Substitutions in a minibinder against a Galdieria rhodanese domain-containing protein

Target sequence: MSVEVVPPKEAQKRVQKEGWKFLDVRTTEEYNQGHPSGSRCIPYMIKEGGEMKPNSSFLSEVRKVFQPSDKILISCQSGRRSSMAAKALKEAGYSQVADVDGGFSKWCSEQLDIEK

Starting binder, 78 residues: MSEEERKLNILSLSYNMQDYVIDKDIDIVLNAVRELNLSEEEIDKALEIFKENGFAEYYDEVKELVEEIKKIVEEEEQ

Structure prediction before any mutation:
């Protein structure tokens, strides 16, 4: 199932001007060290004992915060976790999802707005 | 680049190394090094953070990857 991939600058515009919500699927540790402005965190994977493991609560936590009709940008650190998370959301009935190309790494390289 | 921004970028690269453990694609780390324009010293710092953040088991593997990345970046700067 294909998911739209957008550059970080386009993602920031959509959040600031076009009513898109912003989901960071990194761990809470990663998020707390710095994240895209306007994003909220629901981890797709959890760090346990030097491993990254699926967060079995991911979809249930998303449903508490996001409606299926919401326009949702999804970002992670490098694009790997957010690609998987976006696919999972599409399969779960979220019809308007887009993946941020290059994740937080690329967001930083383009010097876009960051919060802690 | 400010000192605060530089520290964030080093930490950020260490998180890309964690993603490499999930999906063994050199571009995960290489693209971050290129885009953030990190020095070899800064890359080494990120590798040590990666190790200290619970990924010591993967240290030797990622260290070899880092050495390959340094060669690629050095050749691009020639």
């Amino acid at each position: 199932m294909s998911v739209e991939v957008v550059p970080p600058k386009e993602a920031q515009k959509r959040v600031q001007k076009e009513g898109w919500k912003f989901l960071d699927v990194r761990t809470t540790e990663e998020y707390n060290q710095g994240h895209p402005s306007g994003s909220r965190c629901i981890p797709y994977m959890i760090k346990e004992g030097g491993e990254m493991k699926p967060n079995s609560s991911f979809l249930s936590e998303v449903r508490k915060v996001f409606q299926p009709s919401d326009k949702i940008l999804i970002s992670c650190q490098s694009g790997r976790r957010s690609s998987m998370a976006a696919k999972a959301l599409k399969e779960a009935g979220y019809s308007q999802v887009a993946d941020v190309d290059g994740g937080f790494s690329k967001w930083c390289s383009e010097q876009l707005d960051i919060e802690k | 680049m400010s000192e605060e921004e530089r520290k964030l970028n080093i930490l950020s690269l260490s998180y890309n190394m964690q993603d490499y453990v999930i999906d063994k694609d050199i571009d995960i780390v290489l693209n971050a090094v290129r885009e953030l324009n990190l020095s070899e010293e800064e890359i080494d710092k990120a590798l040590e953070i990666f190790k200290e953040n619970g990924f010591a088991e993967y240290y030797d593997e990622v260290k070899e990857l880092v050495e390959e990345i340094k060669k690629i970046v050095e050749e691009e700067e020639q």

The site centers on the target's loop residues Q77 and S78, beside the positively charged R80 and R81. Target Q33, F104, C108 and S109 form one flank, and target M45, K47, E51 and M52 the other. The binder lays helix 1 across the site, supported by the following loop and parts of helices 2 to 4. Every structure and binding outcome described here is computed rather than measured.

Round 1. S12Q lengthens a helix 1 serine that hydrogen bonds to target Q77 through both backbone and side chain. Predicted affinity falls sharply. The variant cannot be placed reliably on the target, so the contacts offer no explanation.

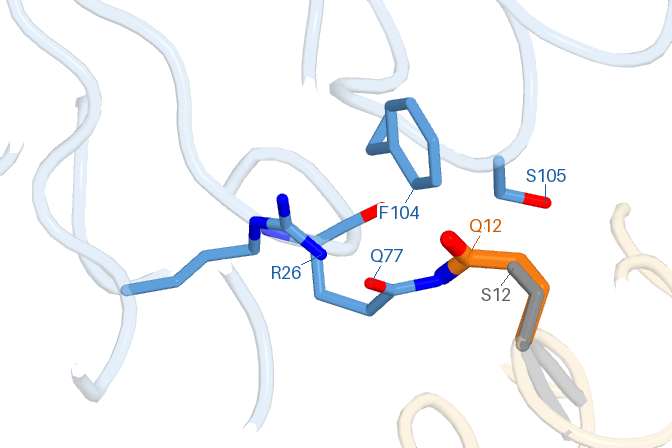
S12Q overlaid on the earlier pose, with the old side chain gray, the new one orange, and target R26, Q77, F104 and S105 blue. Here and below, any dashes link polar atoms that lie close in one sampled model; the text goes by what most predictions agree on, which may be fewer bonds.

Round 2. L36F enlarges a helix 2 leucine that rests against target C108 and S109. The variant comes out far behind in the prediction. The ring keeps both partners and adds target S105, while binder E35 meets target S109, so added contact alone does not ensure a gain.

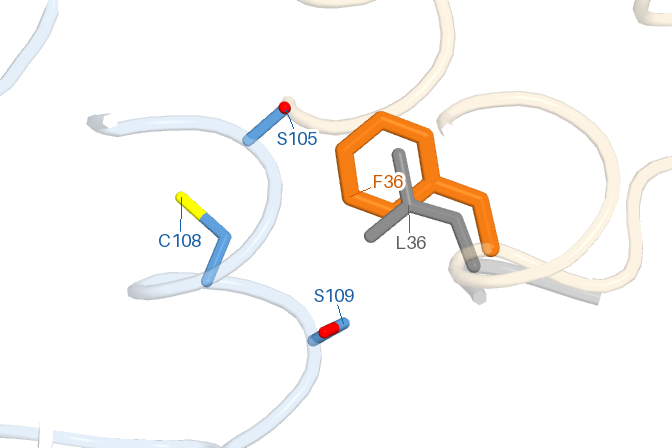
L36F beside target S105, C108 and S109.

Round 3. D23G removes a loop side chain that lies against target R80 and forms a salt bridge with it. This is computed to be strongly unfavorable. Glycine only grazes the arginine. New contacts, from binder L8 to target I114 and binder I28 to target S78, apparently cannot offset the lost charge pair in this design.

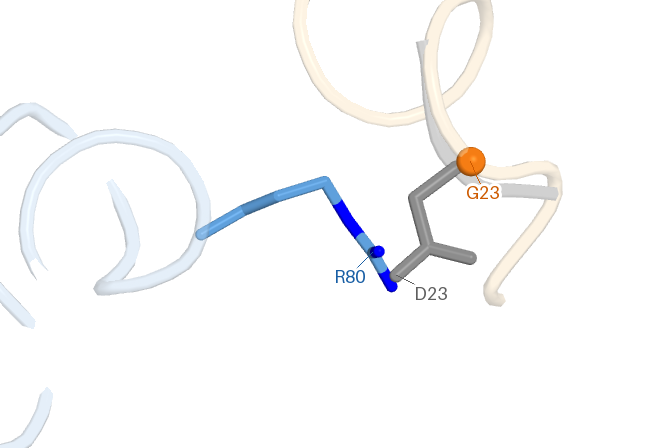
D23G beside target R80.

Round 4. L8F puts an aromatic ring in place of a helix 1 leucine that touches target F104. The variant is predicted to bind worse. F8 also reaches target C108 and I114, and binder E35 meets target S109, but binder L36 loses target C108. The two hydrophobic side chains may compete for room in this setting.

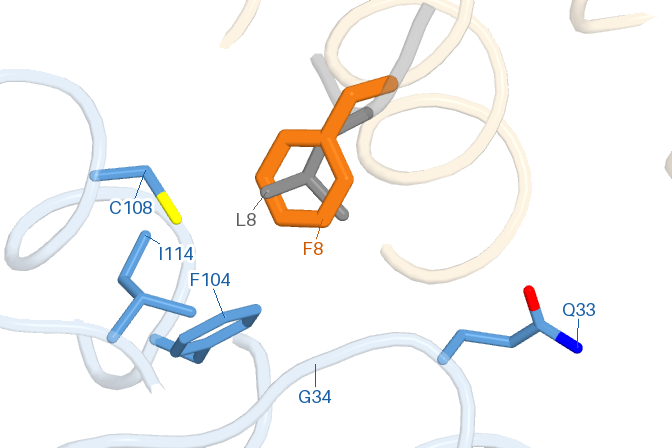
L8F with target F104, C108 and I114.

Round 5. D23Q exchanges the aspartate paired with target R80 for a longer, neutral amide. Predicted affinity drops steeply, and no dependable binding mode emerges. Glutamine cannot form a salt bridge, which again suggests that the starting design relies on this one.

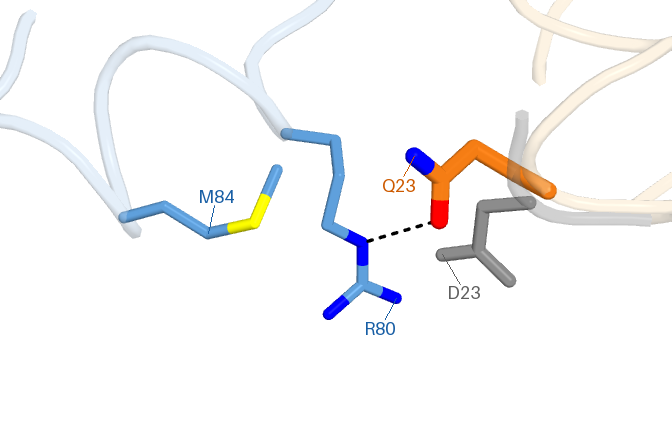
D23Q near target R80 and M84.

Round 6. I72L alters a helix 4 residue with no consistent target contact. Predicted binding is essentially unchanged. Leucine likewise stays out of the interface, and the starting sequence remains the working design.

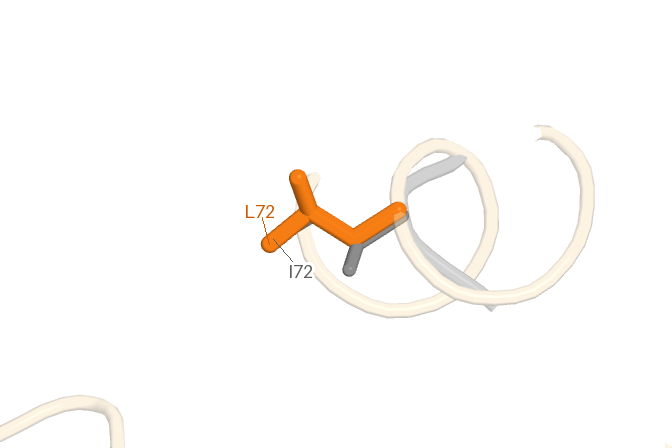
I72L, with no target residue near enough to draw.

Round 7. S12Q is combined with E35G. The serine bonds to target Q77, while the helix 2 glutamate only brushes target K106 and S109. Predicted affinity rises, and the pair enters the working design. Q12 keeps the bonds to target Q77 and leans on target F104, and binder N16 gains a hydrogen bond to target S105. Binder E57 and Y58 lose contact with target E51. Since S12Q alone fares badly, E35G evidently makes the difference when Q12 is present, perhaps by letting the helices settle differently. Its effect alone is untested.

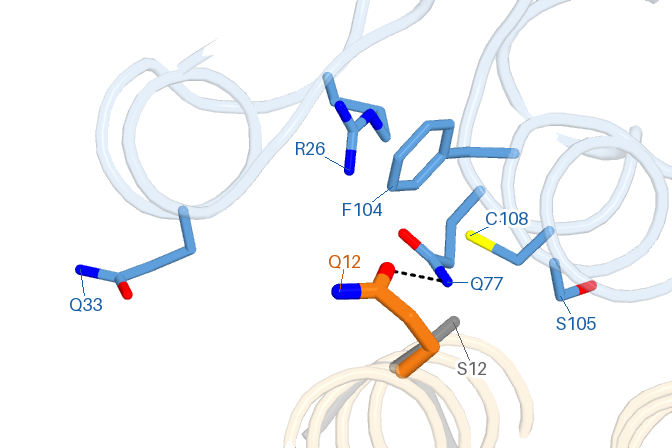
S12Q with target Q77, F104 and S105.

Round 8. N16T changes the helix 1 asparagine that now hydrogen bonds to target Q77 and S105. The substitution is predicted to diminish binding greatly, and the complex is no longer modelled with confidence. Short, branched threonine probably cannot link those partners as the amide does.

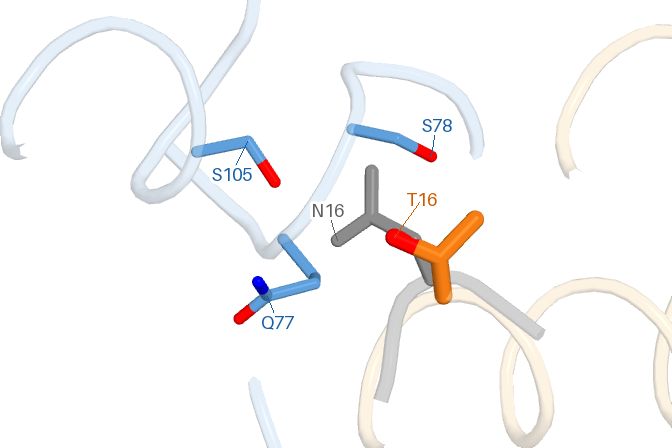
N16T near target Q77, S78 and S105.

Round 9. I22V shortens a helix 1 isoleucine lying against target M45 and M52, and D23G removes the neighboring salt bridge to target R80. The pair is computed to be highly unfavorable. Valine retains only target M52, glycine scarcely reaches target R80, and binder D25 also loses its bridge to that arginine. Reduced packing and lost charge pairing may both contribute.

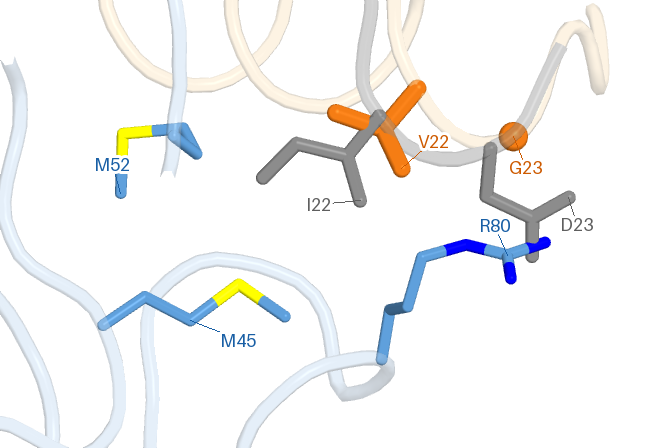
I22V and D23G with target M45, M52 and R80.

Round 10. L36T places a smaller, polar residue where leucine covers target C108 and S109. The variant is predicted to bind far worse. Threonine makes only glancing contact with target S109, suggesting that this position needs a longer nonpolar side chain.

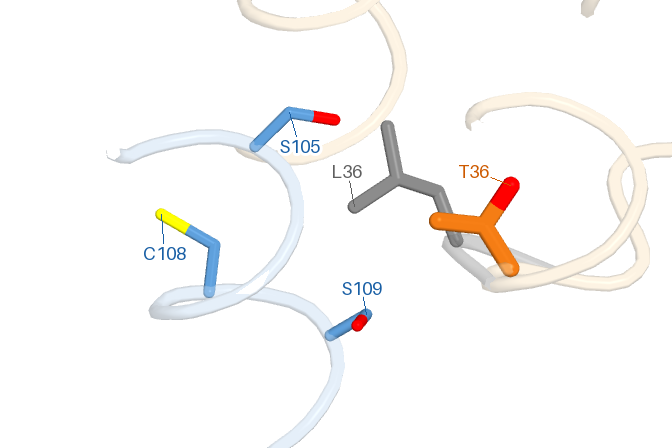
L36T beside target S105, C108 and S109.

Round 11. L8F returns, now in a working design whose leucine only skims target Q33, C108 and I114. It is predicted to boost binding and is carried forward. The ring nestles among target G34, F104, C108, I114 and K116. Binder Y15 gains target Q33, and binder Y58 regains its hydrogen bond to target E51, although the like-charged binder E57 also draws near that glutamate. Unlike in round 4, binder L36 keeps target C108, so S12Q and E35G together may have made room for the ring.

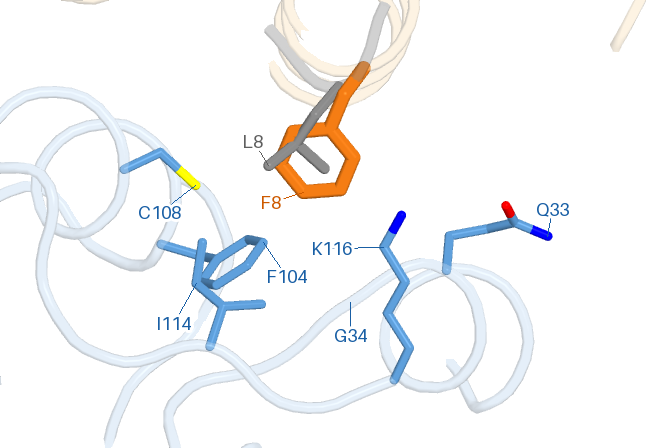
L8F among target G34, F104, C108, I114 and K116.

Round 12. L11F and Y15W enlarge neighbors on helix 1, where the leucine touches target Q33 and the tyrosine lies across target E30, Q33 and Q77. Predicted affinity falls a long way, with no trustworthy placement of the binder. Crowding is plausible, but neither substitution can be singled out.

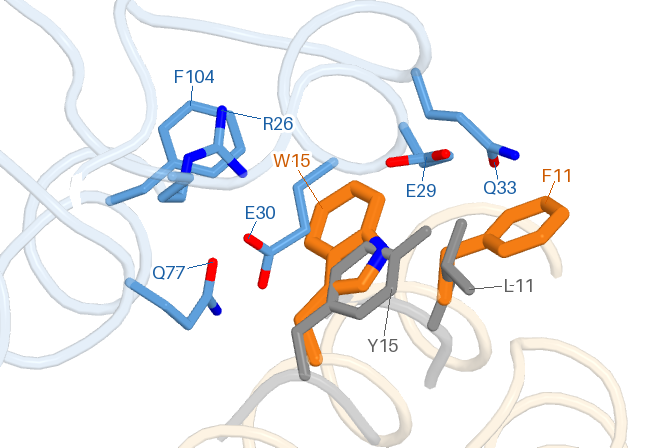
L11F and Y15W near target E30, Q33 and Q77.

Round 13. I22L reshapes the side chain against target M45, M52 and R81, while N53Q lengthens a helix 3 residue whose backbone bonds to target K47. The variant comes out level in the prediction and is not kept. Those contacts persist, as suits conservative changes and a bond made by the backbone, though binder Y58 loses its hydrogen bond to target E51.

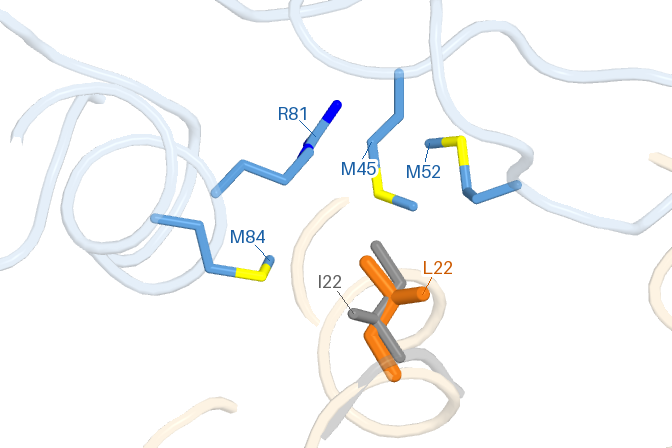
I22L with target M45, M52, R81 and M84.

Round 14. D19V replaces a helix 1 aspartate that hydrogen bonds to the backbone and side chain of target S78 and pairs with target R81. The change is computed to be severely unfavorable, and the bound arrangement becomes uncertain. The likely cause is that valine offers neither the charge nor the side-chain acceptors.

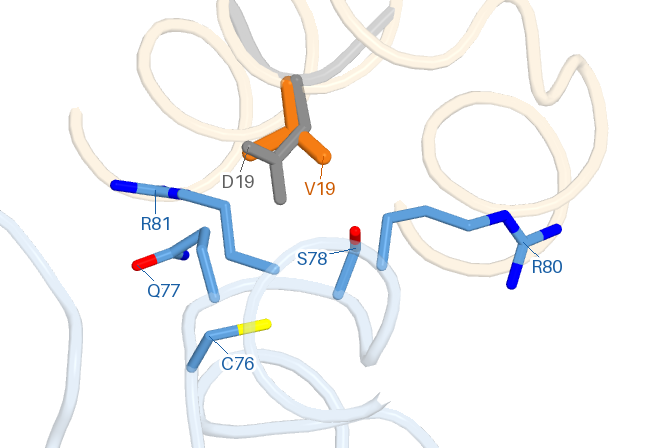
D19V overlaid on the earlier pose, near target Q77, S78, R80 and R81.

Round 15. I22L is paired with E57K. The isoleucine contacts target M45, M52 and R81, and the helix 4 glutamate sits near the like charge of target E51. Predicted affinity holds about steady, and the working design stands. Leucine keeps the same partners and K57 forms a salt bridge with target E51, while binder Y15 loses target Q33. The new bridge may be too exposed to water to add much.

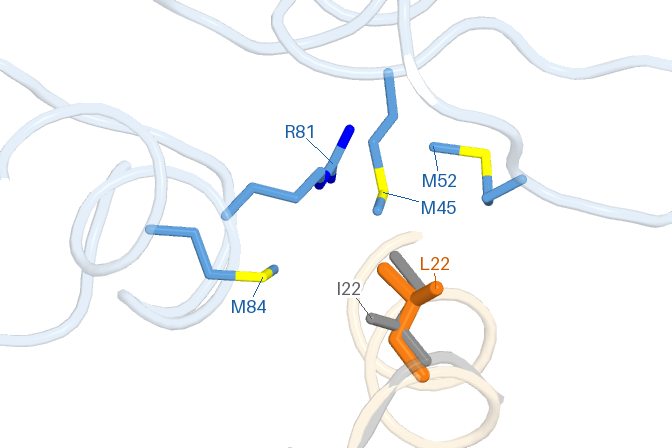
I22L beside target M45, M52, R81 and M84.

Round 16. D23G again removes the aspartate bridged to target R80, this time with F8, Q12 and G35 in place. Predicted binding is about the same, and the substitution is not adopted. Glycine hardly meets the arginine, but binder D25 keeps its bridge. It does so in round 3 too, so the new tolerance probably comes from better anchoring elsewhere.

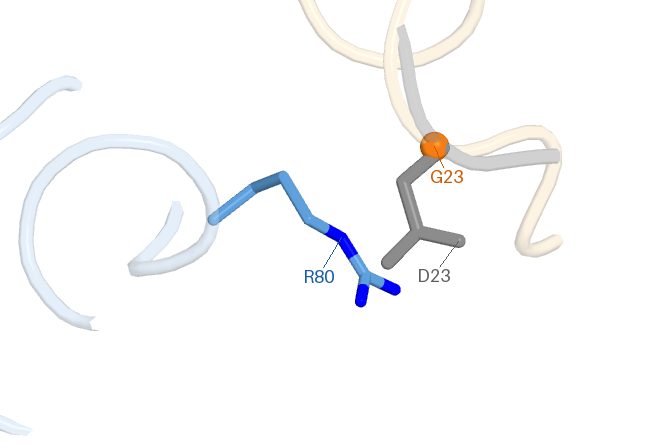
D23G next to target R80.

Round 17. D25F swaps the loop's other aspartate, also paired with target R80, for an aromatic ring. The variant is predicted to bind much worse and finds no well-defined position. Lost charge, added bulk or a disturbed loop could each be responsible.

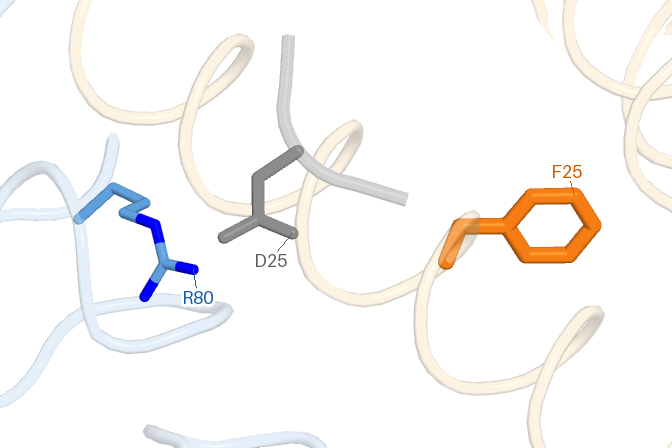
D25F overlaid on the earlier pose, beside target R80.

Round 18. L36F is repeated, with the leucine still resting on target C108 and S109. The change is computed to be roughly neutral, and leucine stays. The ring adds target S105 just as in round 2, so its own contacts do not explain the different outcome. The surrounding substitutions presumably accommodate it.

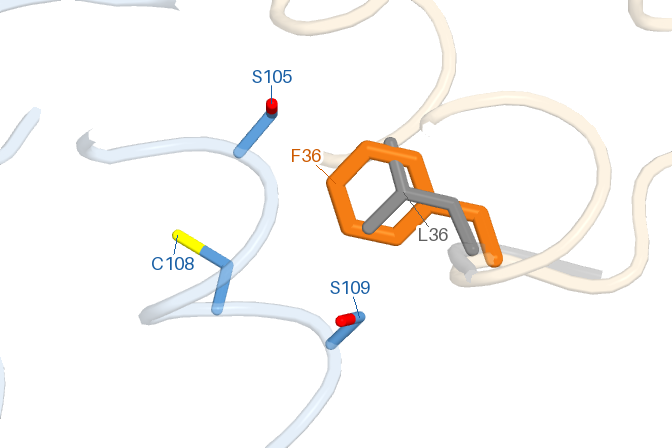
L36F with target S105, C108 and S109.

Round 19. F8Y adds a hydroxyl to the ring among target G34, F104, C108, I114 and K116, while F55H changes a helix 4 ring lying on target K47 and G50. The pair comes out behind in the prediction. Y8 bonds to the backbone of target Q33 but packs only against target F104, and H55 hydrogen bonds to target K47 and the backbone of target G50. Binder Y15 loses target Q33. Polar bonds seem a poor trade for packing here, though the cost cannot be assigned to either substitution.

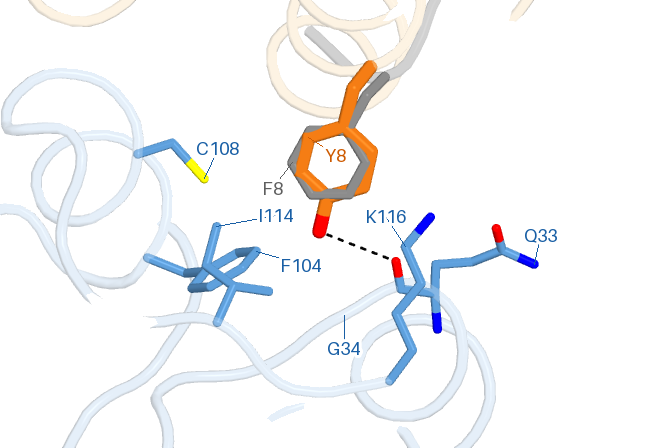
F8Y among target Q33, G34, F104, C108, I114 and K116.

The best design carries L8F, S12Q and E35G. It is predicted to bind far better than the start, through a confidently modelled interface.

Final sequence: MSEEERKFNILQLSYNMQDYVIDKDIDIVLNAVRGLNLSEEEIDKALEIFKENGFAEYYDEVKELVEEIKKIVEEEEQ

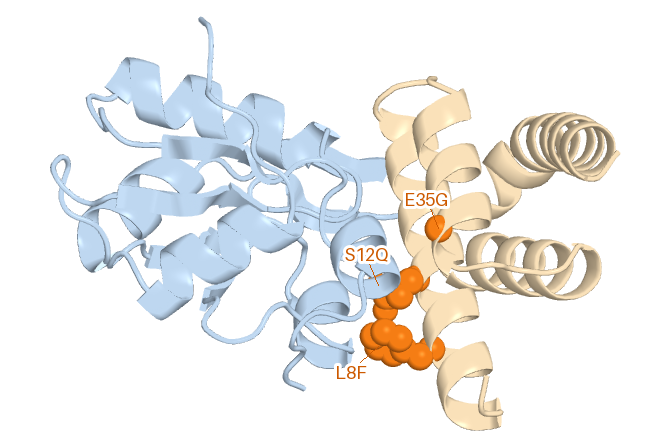
The final complex, with the target pale blue, the binder pale orange, and side chains that differ from the start as orange spheres.

For this target, the predictions favor a helix with a polar center and hydrophobic ends. At the center, binder Q12 and N16 offer amides to target Q77, with Q12 favored only in designs that also carry G35. Binder D19 supplies a carboxylate to target S78 and R81. An acidic loop faces target R80, where binder D25 is best kept and D23 becomes dispensable only in the final background.

On one flank, the predictions favor phenylalanine at binder position 8, against target F104, C108 and I114, once Q12 and G35 are present. Leucine suits binder position 36, and binder L11 and Y15 cover target Q33. On the other flank, isoleucine or leucine at binder position 22 spans target M45 and M52, with binder F55 nearby on target K47.

The predictions argue against threonine at binder positions 16 or 36, hydrophobic replacements for D19 or D25, enlarging 11 and 15 together, and making 8 and 55 more polar together. They also show that a substitution's value depends on the rest of the binder, so one rejected earlier can merit another test after the interface changes.